An arginine projects from a loop of the target, a Tlde1 domain-containing protein from unclassified Hyphomicrobiales, toward a 78-residue minibinder. Every structure here is computed, and every verdict on binding comes from a prediction of the interface, not a measurement.

Target sequence: MASLPAEEPVTREERAPRGSAVTLPGPADRYAVYDITAQTVYLPSGERLEAHSGYGAMFDDPRHVSKKMRGPTPPNVYNLRMREALFHGVEAIRMLPVDSGKMYGRDGILAHSYMLGPRGDSNGCVSFRDYPRFLAAFKRGEVKQMIVVAKLENQPITNPLLSWLSPR

Starting binder: QNLIFLFEHKGKKLYLHKKLKIFYLEINGKIKPLPIAQDINDKFLKKVMKKKTSKERKDFLKKEFGDDFIEDMIKQVR

Predicted structure:
Amino acid sequence: MASLPAEEPVTREERAPRGSAVTLPGPADRYAVYDITAQTVYLPSGERLEAHSGYGAMFDDPRHVSKKMRGPTPPNVYNLRMREALFHGVEAIRMLPVDSGKMYGRDGILAHSYMLGPRGDSNGCVSFRDYPRFLAAFKRGEVKQMIVVAKLENQPITNPLLSWLSPR
Amino acid sequence: QNLIFLFEHKGKKLYLHKKLKIFYLEINGKIKPLPIAQDINDKFLKKVMKKKTSKERKDFLKKEFGDDFIEDMIKQVR
């Protein structure tokens, strides 16, 4: 009967990119998923928001996530925190990676509105077409993390690691 | 005060604003923001401020932003 109490408060950050299947959030979850290939951020509310990352020839191309300032946002789990001051006049949100080893030496990732032209190019930040909707979701506590993936799986999988190695 | 001179490229002078953490260009006496929309953190600022020459700062920026990226961005500002 002593086997009950000490339940391990098993880590709740188990959605790290390494070794975890990424599922879309449900209403009780507090993370968003950004699928680079689909150009979509999925919220716990069920809302889908258009977002982009990457610049020029590497725009929205997850094959280039290692390219500083030009590639899309590196796949990772990011803790979200409001930037202390406006960024180019916008209330931008800091994206703080859980796994610094999966950042390819890149840092300074934010979520913000379009800043580098009408299609939403960025230097690696997550650039939203309708940023006020994402900002509102963050401010009301709906999302505390963003999980970035190159592409969500949409086929049967017997091994999650295979999807990690599959097409980009 | 708040603007740190980094280097000059083809007649355009590149600066970093220490508090806003935004790059600016001086072109023909006018100062304009460089269109780079990624945050610069305090670690980056500390590292670039340790570079003592324009060549060192330029080389550091090429390493951090990738070859030719800064020059490409500078070309976009008129």

That arginine is Arg83. Together with the target's Arg94, it forms salt bridges to Asp39 in a binder loop. The same loop passes the target's Met115, Leu116 and Asn123, while two binder helices meet the target's Tyr55, Met69 and Arg70. Each step makes its mutations in the working design, the best binder so far.

## Ala37 and Asp72

We begin with serine in place of Ala37 and valine in place of Asp72. The alanine rests against the target's Met115 and Leu116, its backbone bonded to Asn123, and the aspartate pairs with the target's Arg70. Would ordering this variant give us a better binder?

Yes, a far better one by prediction, and it becomes the working design. Ser37 keeps the old contacts, hydrogen-bonds to the target's His112 and packs against Ser122 and Asn123. Val72 trades the salt bridge for the target's Met69. A small hydroxyl finding a partner and a hydrophobic group meeting methionine could both help, and we cannot divide the credit.

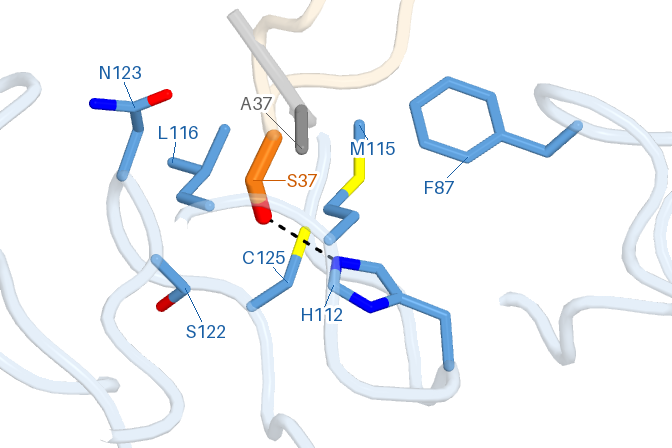
Serine in place of Ala37 near His112, Met115 and Asn123, with the old side chain gray, the new one orange and target residues blue. The close-ups each come from a single predicted structure, whose polar contacts are dashed; the text follows the consensus of the predictions, so the two can differ.

## Lys63 and Gly66

Next come valine in place of Lys63, whose backbone bonds to the target's Lys68, and tyrosine in place of Gly66, which grazes that lysine. How is binding affected?

Very negatively, in the prediction. No reliable binding arrangement emerges. Glycine allows backbone turns that tyrosine resists, and valine is a poor helix former, so either could distort this corner.

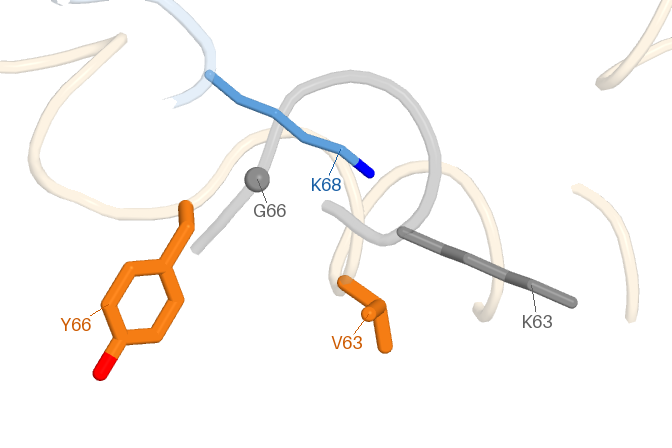
Tyrosine in place of Gly66 and valine in place of Lys63, overlaid on the earlier pose beside the target's Lys68.

## Pro33 and Glu71

Take tyrosine in place of Pro33, which brushes the target's His88, and proline in place of Glu71, which pairs with the target's Arg70. Improvement or regression?

A large predicted regression. Tyr33 packs and hydrogen-bonds with His88, but the binder's Leu34 loses its backbone bond there, and Pro71 makes no lasting contact. The lost salt bridge and a proline in a helix may outweigh the gain.

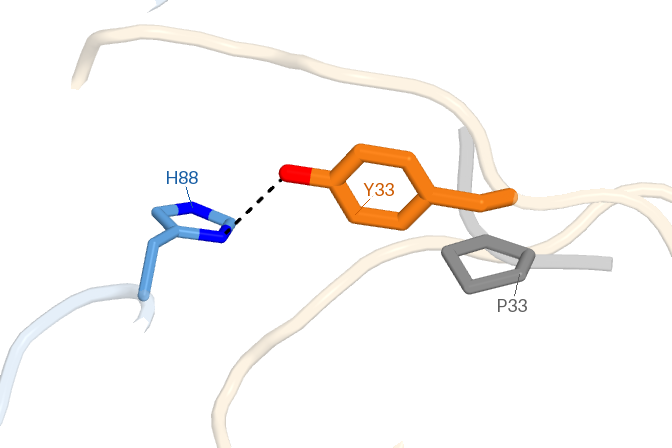
Tyrosine in place of Pro33 beside the target's His88, with the old binder overlaid on the new pose.

## Leu20 and Asp39

Now we try tyrosine in place of Leu20 and methionine in place of Asp39. The leucine's backbone bonds to the target's Arg83, while the aspartate bridges both arginines and lies against the target's Gly108 and Leu110. Would this make the binder better?

Probably not; it looks far worse, and the model cannot place it with confidence. Methionine offers the arginines no countercharge, a likely cost, though the tyrosine may contribute.

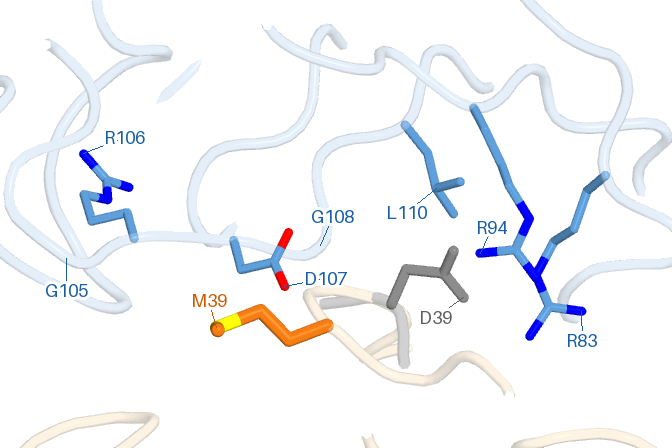
Methionine in place of Asp39, overlaid on the earlier pose near the target's Arg83, Arg94 and Leu110.

## Asn41 and Gly66

Consider glutamine in place of Asn41, which skims the target's Arg94 and Asp107, with tryptophan in place of Gly66, at the edge of the target's Lys68. Should we expect this to enhance affinity or reduce it?

It is expected to reduce it sharply, with no dependable complex. Both aromatic replacements for Gly66 fare badly, suggesting a need for smallness or flexibility, although neither comes alone.

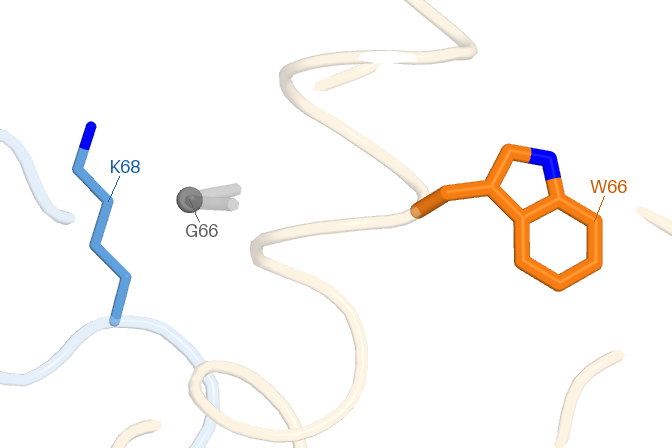
Tryptophan in place of Gly66, overlaid on the earlier pose beside the target's Lys68.

## Ile36 and Asp39

Here we put threonine in place of Ile36, which leans on the target's Met69, and threonine in place of Asp39, the arginines' partner. Does this reduce affinity?

Yes, predicted affinity falls steeply, and the docking is uncertain. One mutation makes a hydrophobic contact more polar and the other removes a charge; either could be responsible.

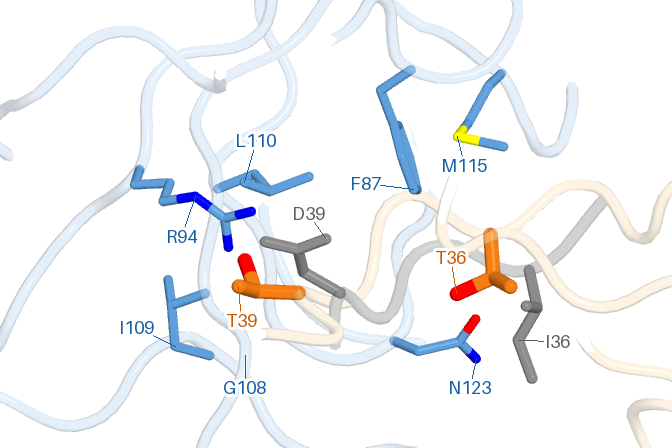
Threonine in place of both Asp39 and Ile36, overlaid on the earlier pose near the target's Arg94, Leu110 and Met115.

## Leu34 and Asp68

Suppose we have arginine in place of Leu34, whose backbone bonds to the target's His88, and glutamate in place of the binder's Asp68, which pairs with the target's Arg70. Would this be a better binder to order?

No, it is predicted to be much worse. Glu68 keeps the salt bridge, but Arg34 only grazes the target's Tyr55 and Leu116. The backbone bonds to His88 and Arg83 disappear, as does the binder's Ile22 contact with the target's Phe87, suggesting that this edge of the interface shifts.

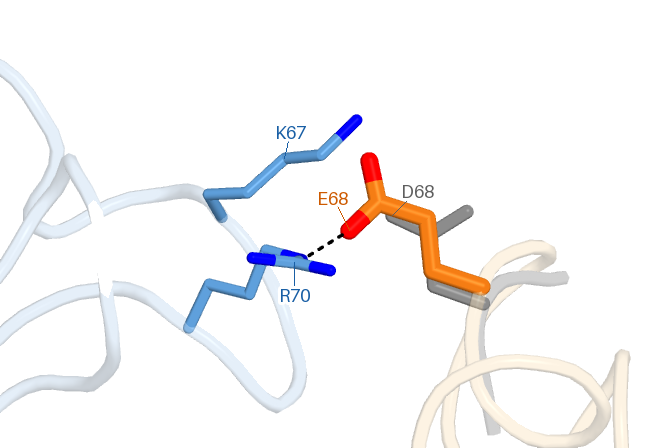
Glutamate in place of Asp68 near the target's Lys67 and Arg70.

## Leu25 and Pro35

This step has isoleucine in place of Leu25, which makes no regular target contact, and lysine in place of Pro35, which lightly touches the target's His88, Met115 and Leu116. What happens to binding?

It is predicted to improve, and both mutations join the working design. Ile25 stays clear of the target, while Lys35 packs against His88 and Met115. The binder's Leu34 loses its bond to His88, but Ser37 gains hydrogen bonds to the backbone of the target's Asn123. Removing proline may let the loop settle closer, though an indirect effect of Ile25 remains possible.

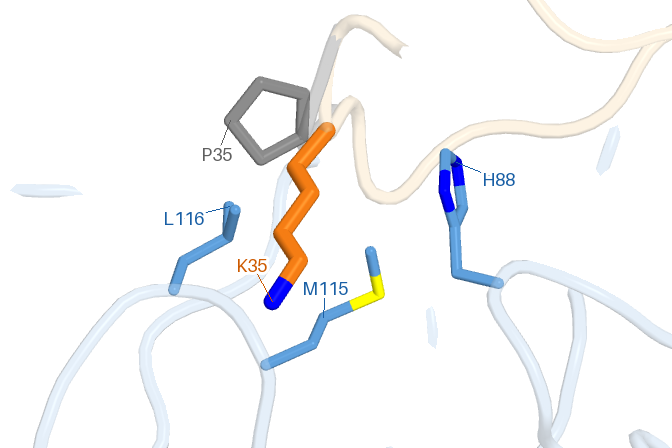
Lysine in place of Pro35 beside the target's His88, Met115 and Leu116.

## Leu20 and Ile40

We turn to glutamate in place of Leu20, with its backbone bond to the target's Arg83, and glutamine in place of Ile40, just within reach of the target's Arg94. Is this an advance on the working design or a regression?

A severe regression, as modelled, with no convincing placement. Neither old side chain grips the target, so contacts explain little. These hydrophobic residues may support the binder's own shape.

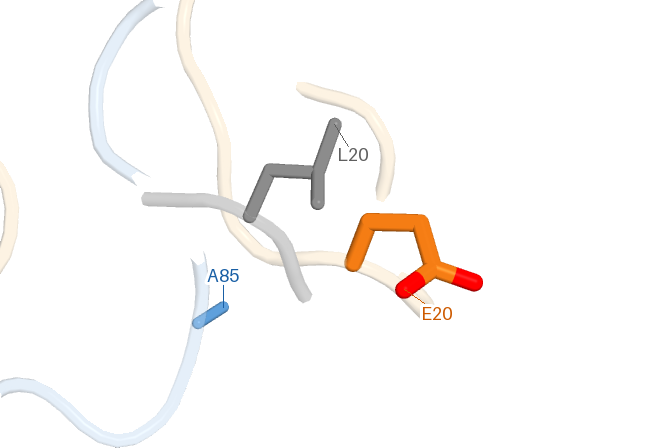
Glutamate in place of Leu20, overlaid on the earlier pose near the target's Ala85.

## Ile36 and Gln76

Try valine in place of Ile36, now only brushing the target's Met69, Phe87, His88, Met115 and Asn123, and asparagine in place of Gln76, which grazes the target's Tyr55. Would the binder be better?

Probably, yes, by the prediction, and we carry both forward. Val36 keeps the same light contacts, Asn76 has no stable ones, and the binder's Lys35 stops packing against His88. The contacts do not account for this gain.

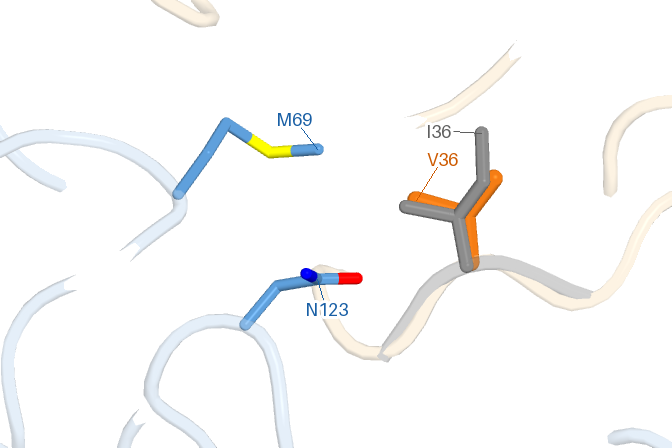
Valine in place of Ile36 near the target's Met69 and Asn123.

## Ser37 and Asp39

Now put methionine in place of Ser37, which hydrogen-bonds to the target's His112 and Asn123, and glutamate in place of Asp39, held between the arginines and the target's Gly108. Is this expected to raise or lower affinity?

It is expected to lower it greatly. Met37 reaches the target's Phe87 but loses the His112 bond and part of the bonding to Asn123. Glu39 keeps both salt bridges yet loses its hold on Gly108 and Leu110. The longer side chains probably lift the loop away, so matching the charge may not suffice.

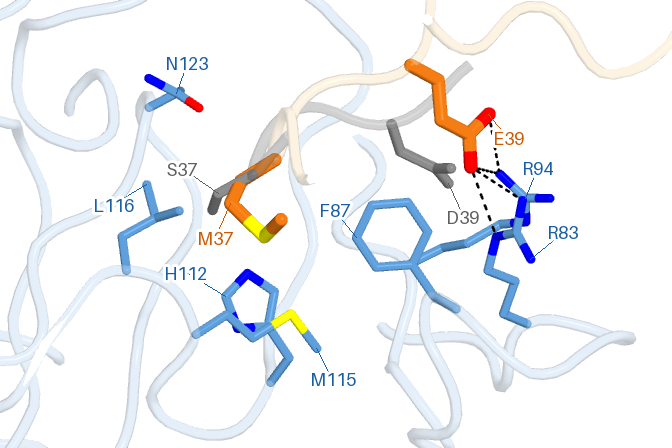
Methionine in place of Ser37 and glutamate in place of Asp39 among the target's Arg83, Arg94, His112 and Asn123.

## Leu20 and Asp39 again

Take tyrosine in place of Leu20, next to the target's Arg83, with proline in place of Asp39, which bonds backbone to backbone with the target's Gly108. Does affinity drop?

Yes, the computed drop is large, and no trustworthy arrangement is found. Proline lacks both the charge and a backbone NH. Since Tyr20 also accompanies the earlier methionine, it could share the blame in both.

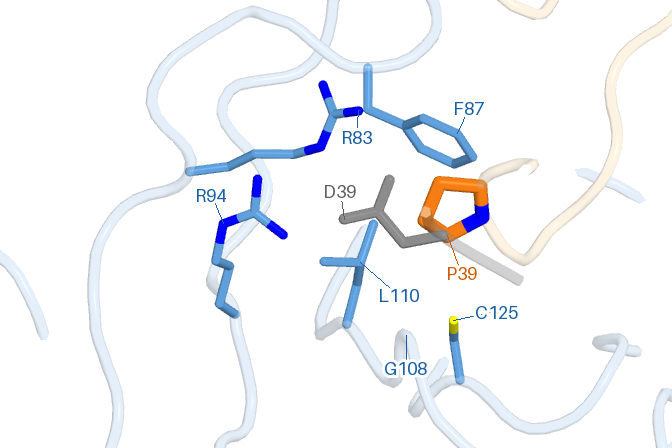
Proline in place of Asp39 near the target's Arg83, Arg94 and Gly108.

## Pro33 and Ser37

Consider arginine in place of Pro33, at the fringe of the target's His88, and lysine in place of Ser37, nestled against the target's His112 and Asn123. Would ordering this get us a better binder?

No, a far worse one is predicted, without a settled binding mode. Lysine, like methionine, is probably too long for the serine's niche, though Arg33's part is unknown.

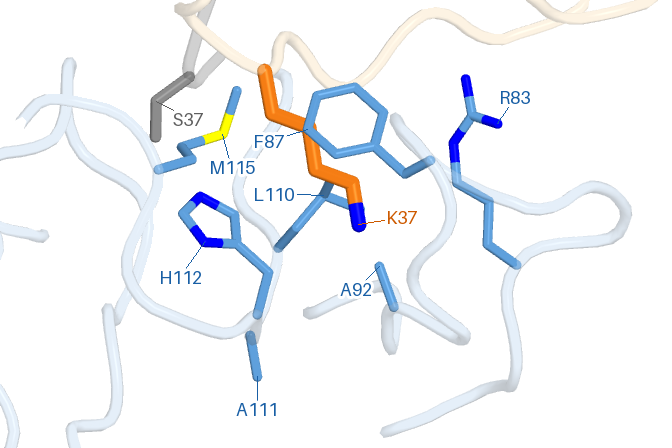
Lysine in place of Ser37, overlaid on the earlier pose near the target's Phe87, His112 and Met115.

## Val36 and Asp68

Here are phenylalanine in place of Val36, in light contact with the target's Met69 and Asn123, and glutamate in place of Asp68, salt-bridged to the target's Arg70. How does binding respond?

Negatively, according to the model. Glu68 retains the bridge, and Phe36 packs against Met69 and Asn123. However, the binder's Gln38 and Phe65 lose Met69, and Ser37 loses one bond to Asn123. The ring seems to displace its neighbors, although Glu68 appears in two weaker variants and may matter too.

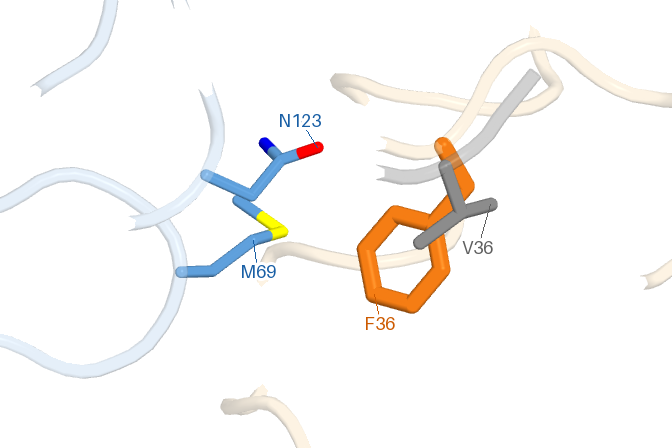
Phenylalanine in place of Val36 beside the target's Met69 and Asn123.

## Asp39 and Val72

Next we have tyrosine in place of Asp39, the partner of both arginines, and glutamate in place of Val72, which now lies against the target's Tyr55, Met69 and Arg70. Do we gain or lose ground?

We lose a great deal in the prediction, which gives no clear docking. Tyrosine is bulky and uncharged for the arginine site, and glutamate likely suits the Tyr55 and Met69 surface less than valine does.

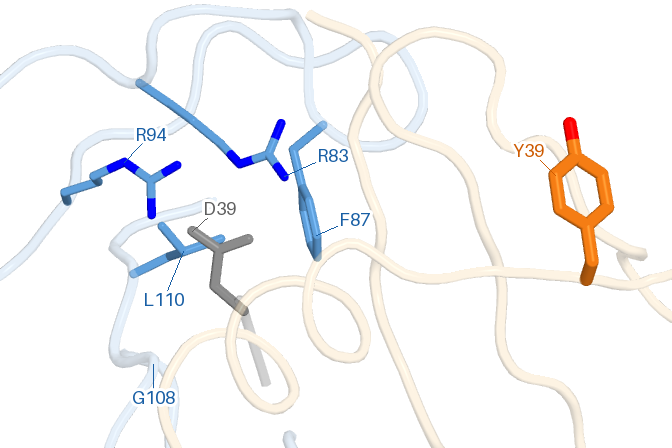
Tyrosine in place of Asp39, overlaid on the earlier pose near the target's Arg83, Arg94 and Leu110.

## Gln38 and Asp39

Suppose we use valine in place of Gln38, which rests on the target's Met69, and serine in place of Asp39, with its two salt bridges. Would that improve the binder?

Probably not; it is predicted to be worse. Val38 packs against the target's Met69 and Gly108. Ser39 loses the salt bridges but hydrogen-bonds to Arg83 and keeps the Gly108 bond and Leu110 contact. That preserved fit may explain why the loss is milder than in the other Asp39 variants.

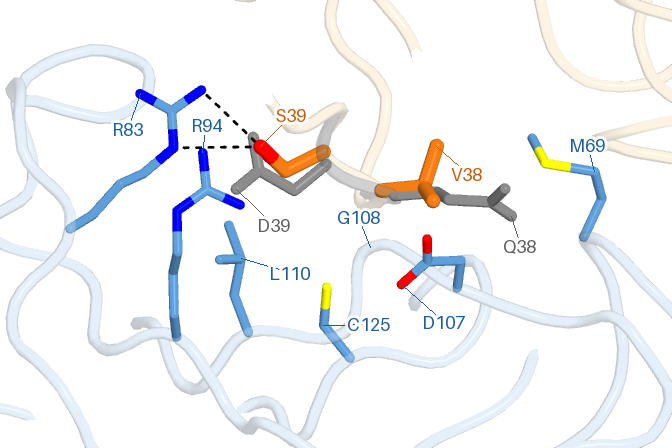
Serine in place of Asp39 and valine in place of Gln38 near the target's Met69, Arg83, Arg94 and Gly108.

## Val36 and Lys63

Take glycine in place of Val36, which skims the target's Met69 and Asn123, and aspartate in place of Lys63, backbone-bonded to the target's Lys68. Do we expect affinity to rise or fall?

It is expected to fall a long way. Asp63 keeps the backbone bond without gaining a salt bridge, and Gly36 makes only glancing contacts. The binder's Ser37 loses its His112 hydrogen bond, and both it and Lys35 lose the target's Met115. Glycine may loosen the loop, though Asp63 cannot be cleared.

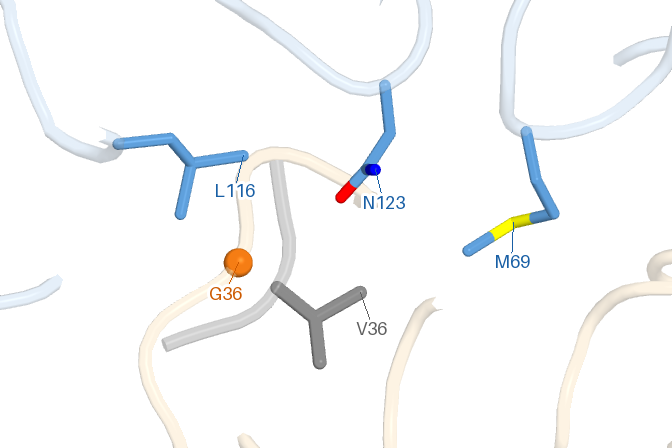
Glycine in place of Val36 near the target's Met69, Leu116 and Asn123.

## What the target wants

The best design, predicted to bind far better than the start, carries Ile25, Lys35, Val36, Ser37, Val72 and Asn76.

Final binder: QNLIFLFEHKGKKLYLHKKLKIFYIEINGKIKPLKVSQDINDKFLKKVMKKKTSKERKDFLKKEFGDDFIEVMIKNVR

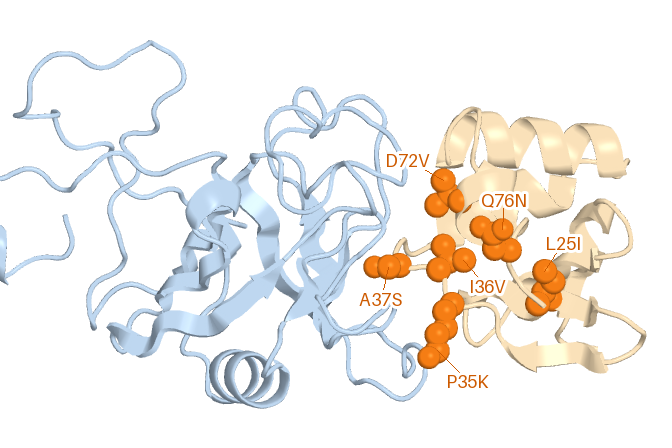
The final complex, with the target pale blue, the binder pale orange and side chains that differ from the start as orange spheres.

Mutations always come in pairs here, so each preference is an inference. The predictions favor a closely fitted loop: a short acid at binder position 39 for the target's Arg83 and Arg94, and a small hydroxyl at 37 for His112, with backbone bonds to Gly108 and Asn123. Beside these they favor a modest hydrophobic residue at 36 and lysine at 35, against the target's Met115.

On the flanks, they favor valine at binder position 72 against the target's Tyr55 and Met69, aspartate at 68 for Arg70, and an undisturbed stretch from 20 to 22 along Arg83, Phe87 and His88. They disfavor long side chains at 37, replacing Asp39 even with glutamate, glycine or a ring at 36, aromatics at 66 and proline at 71.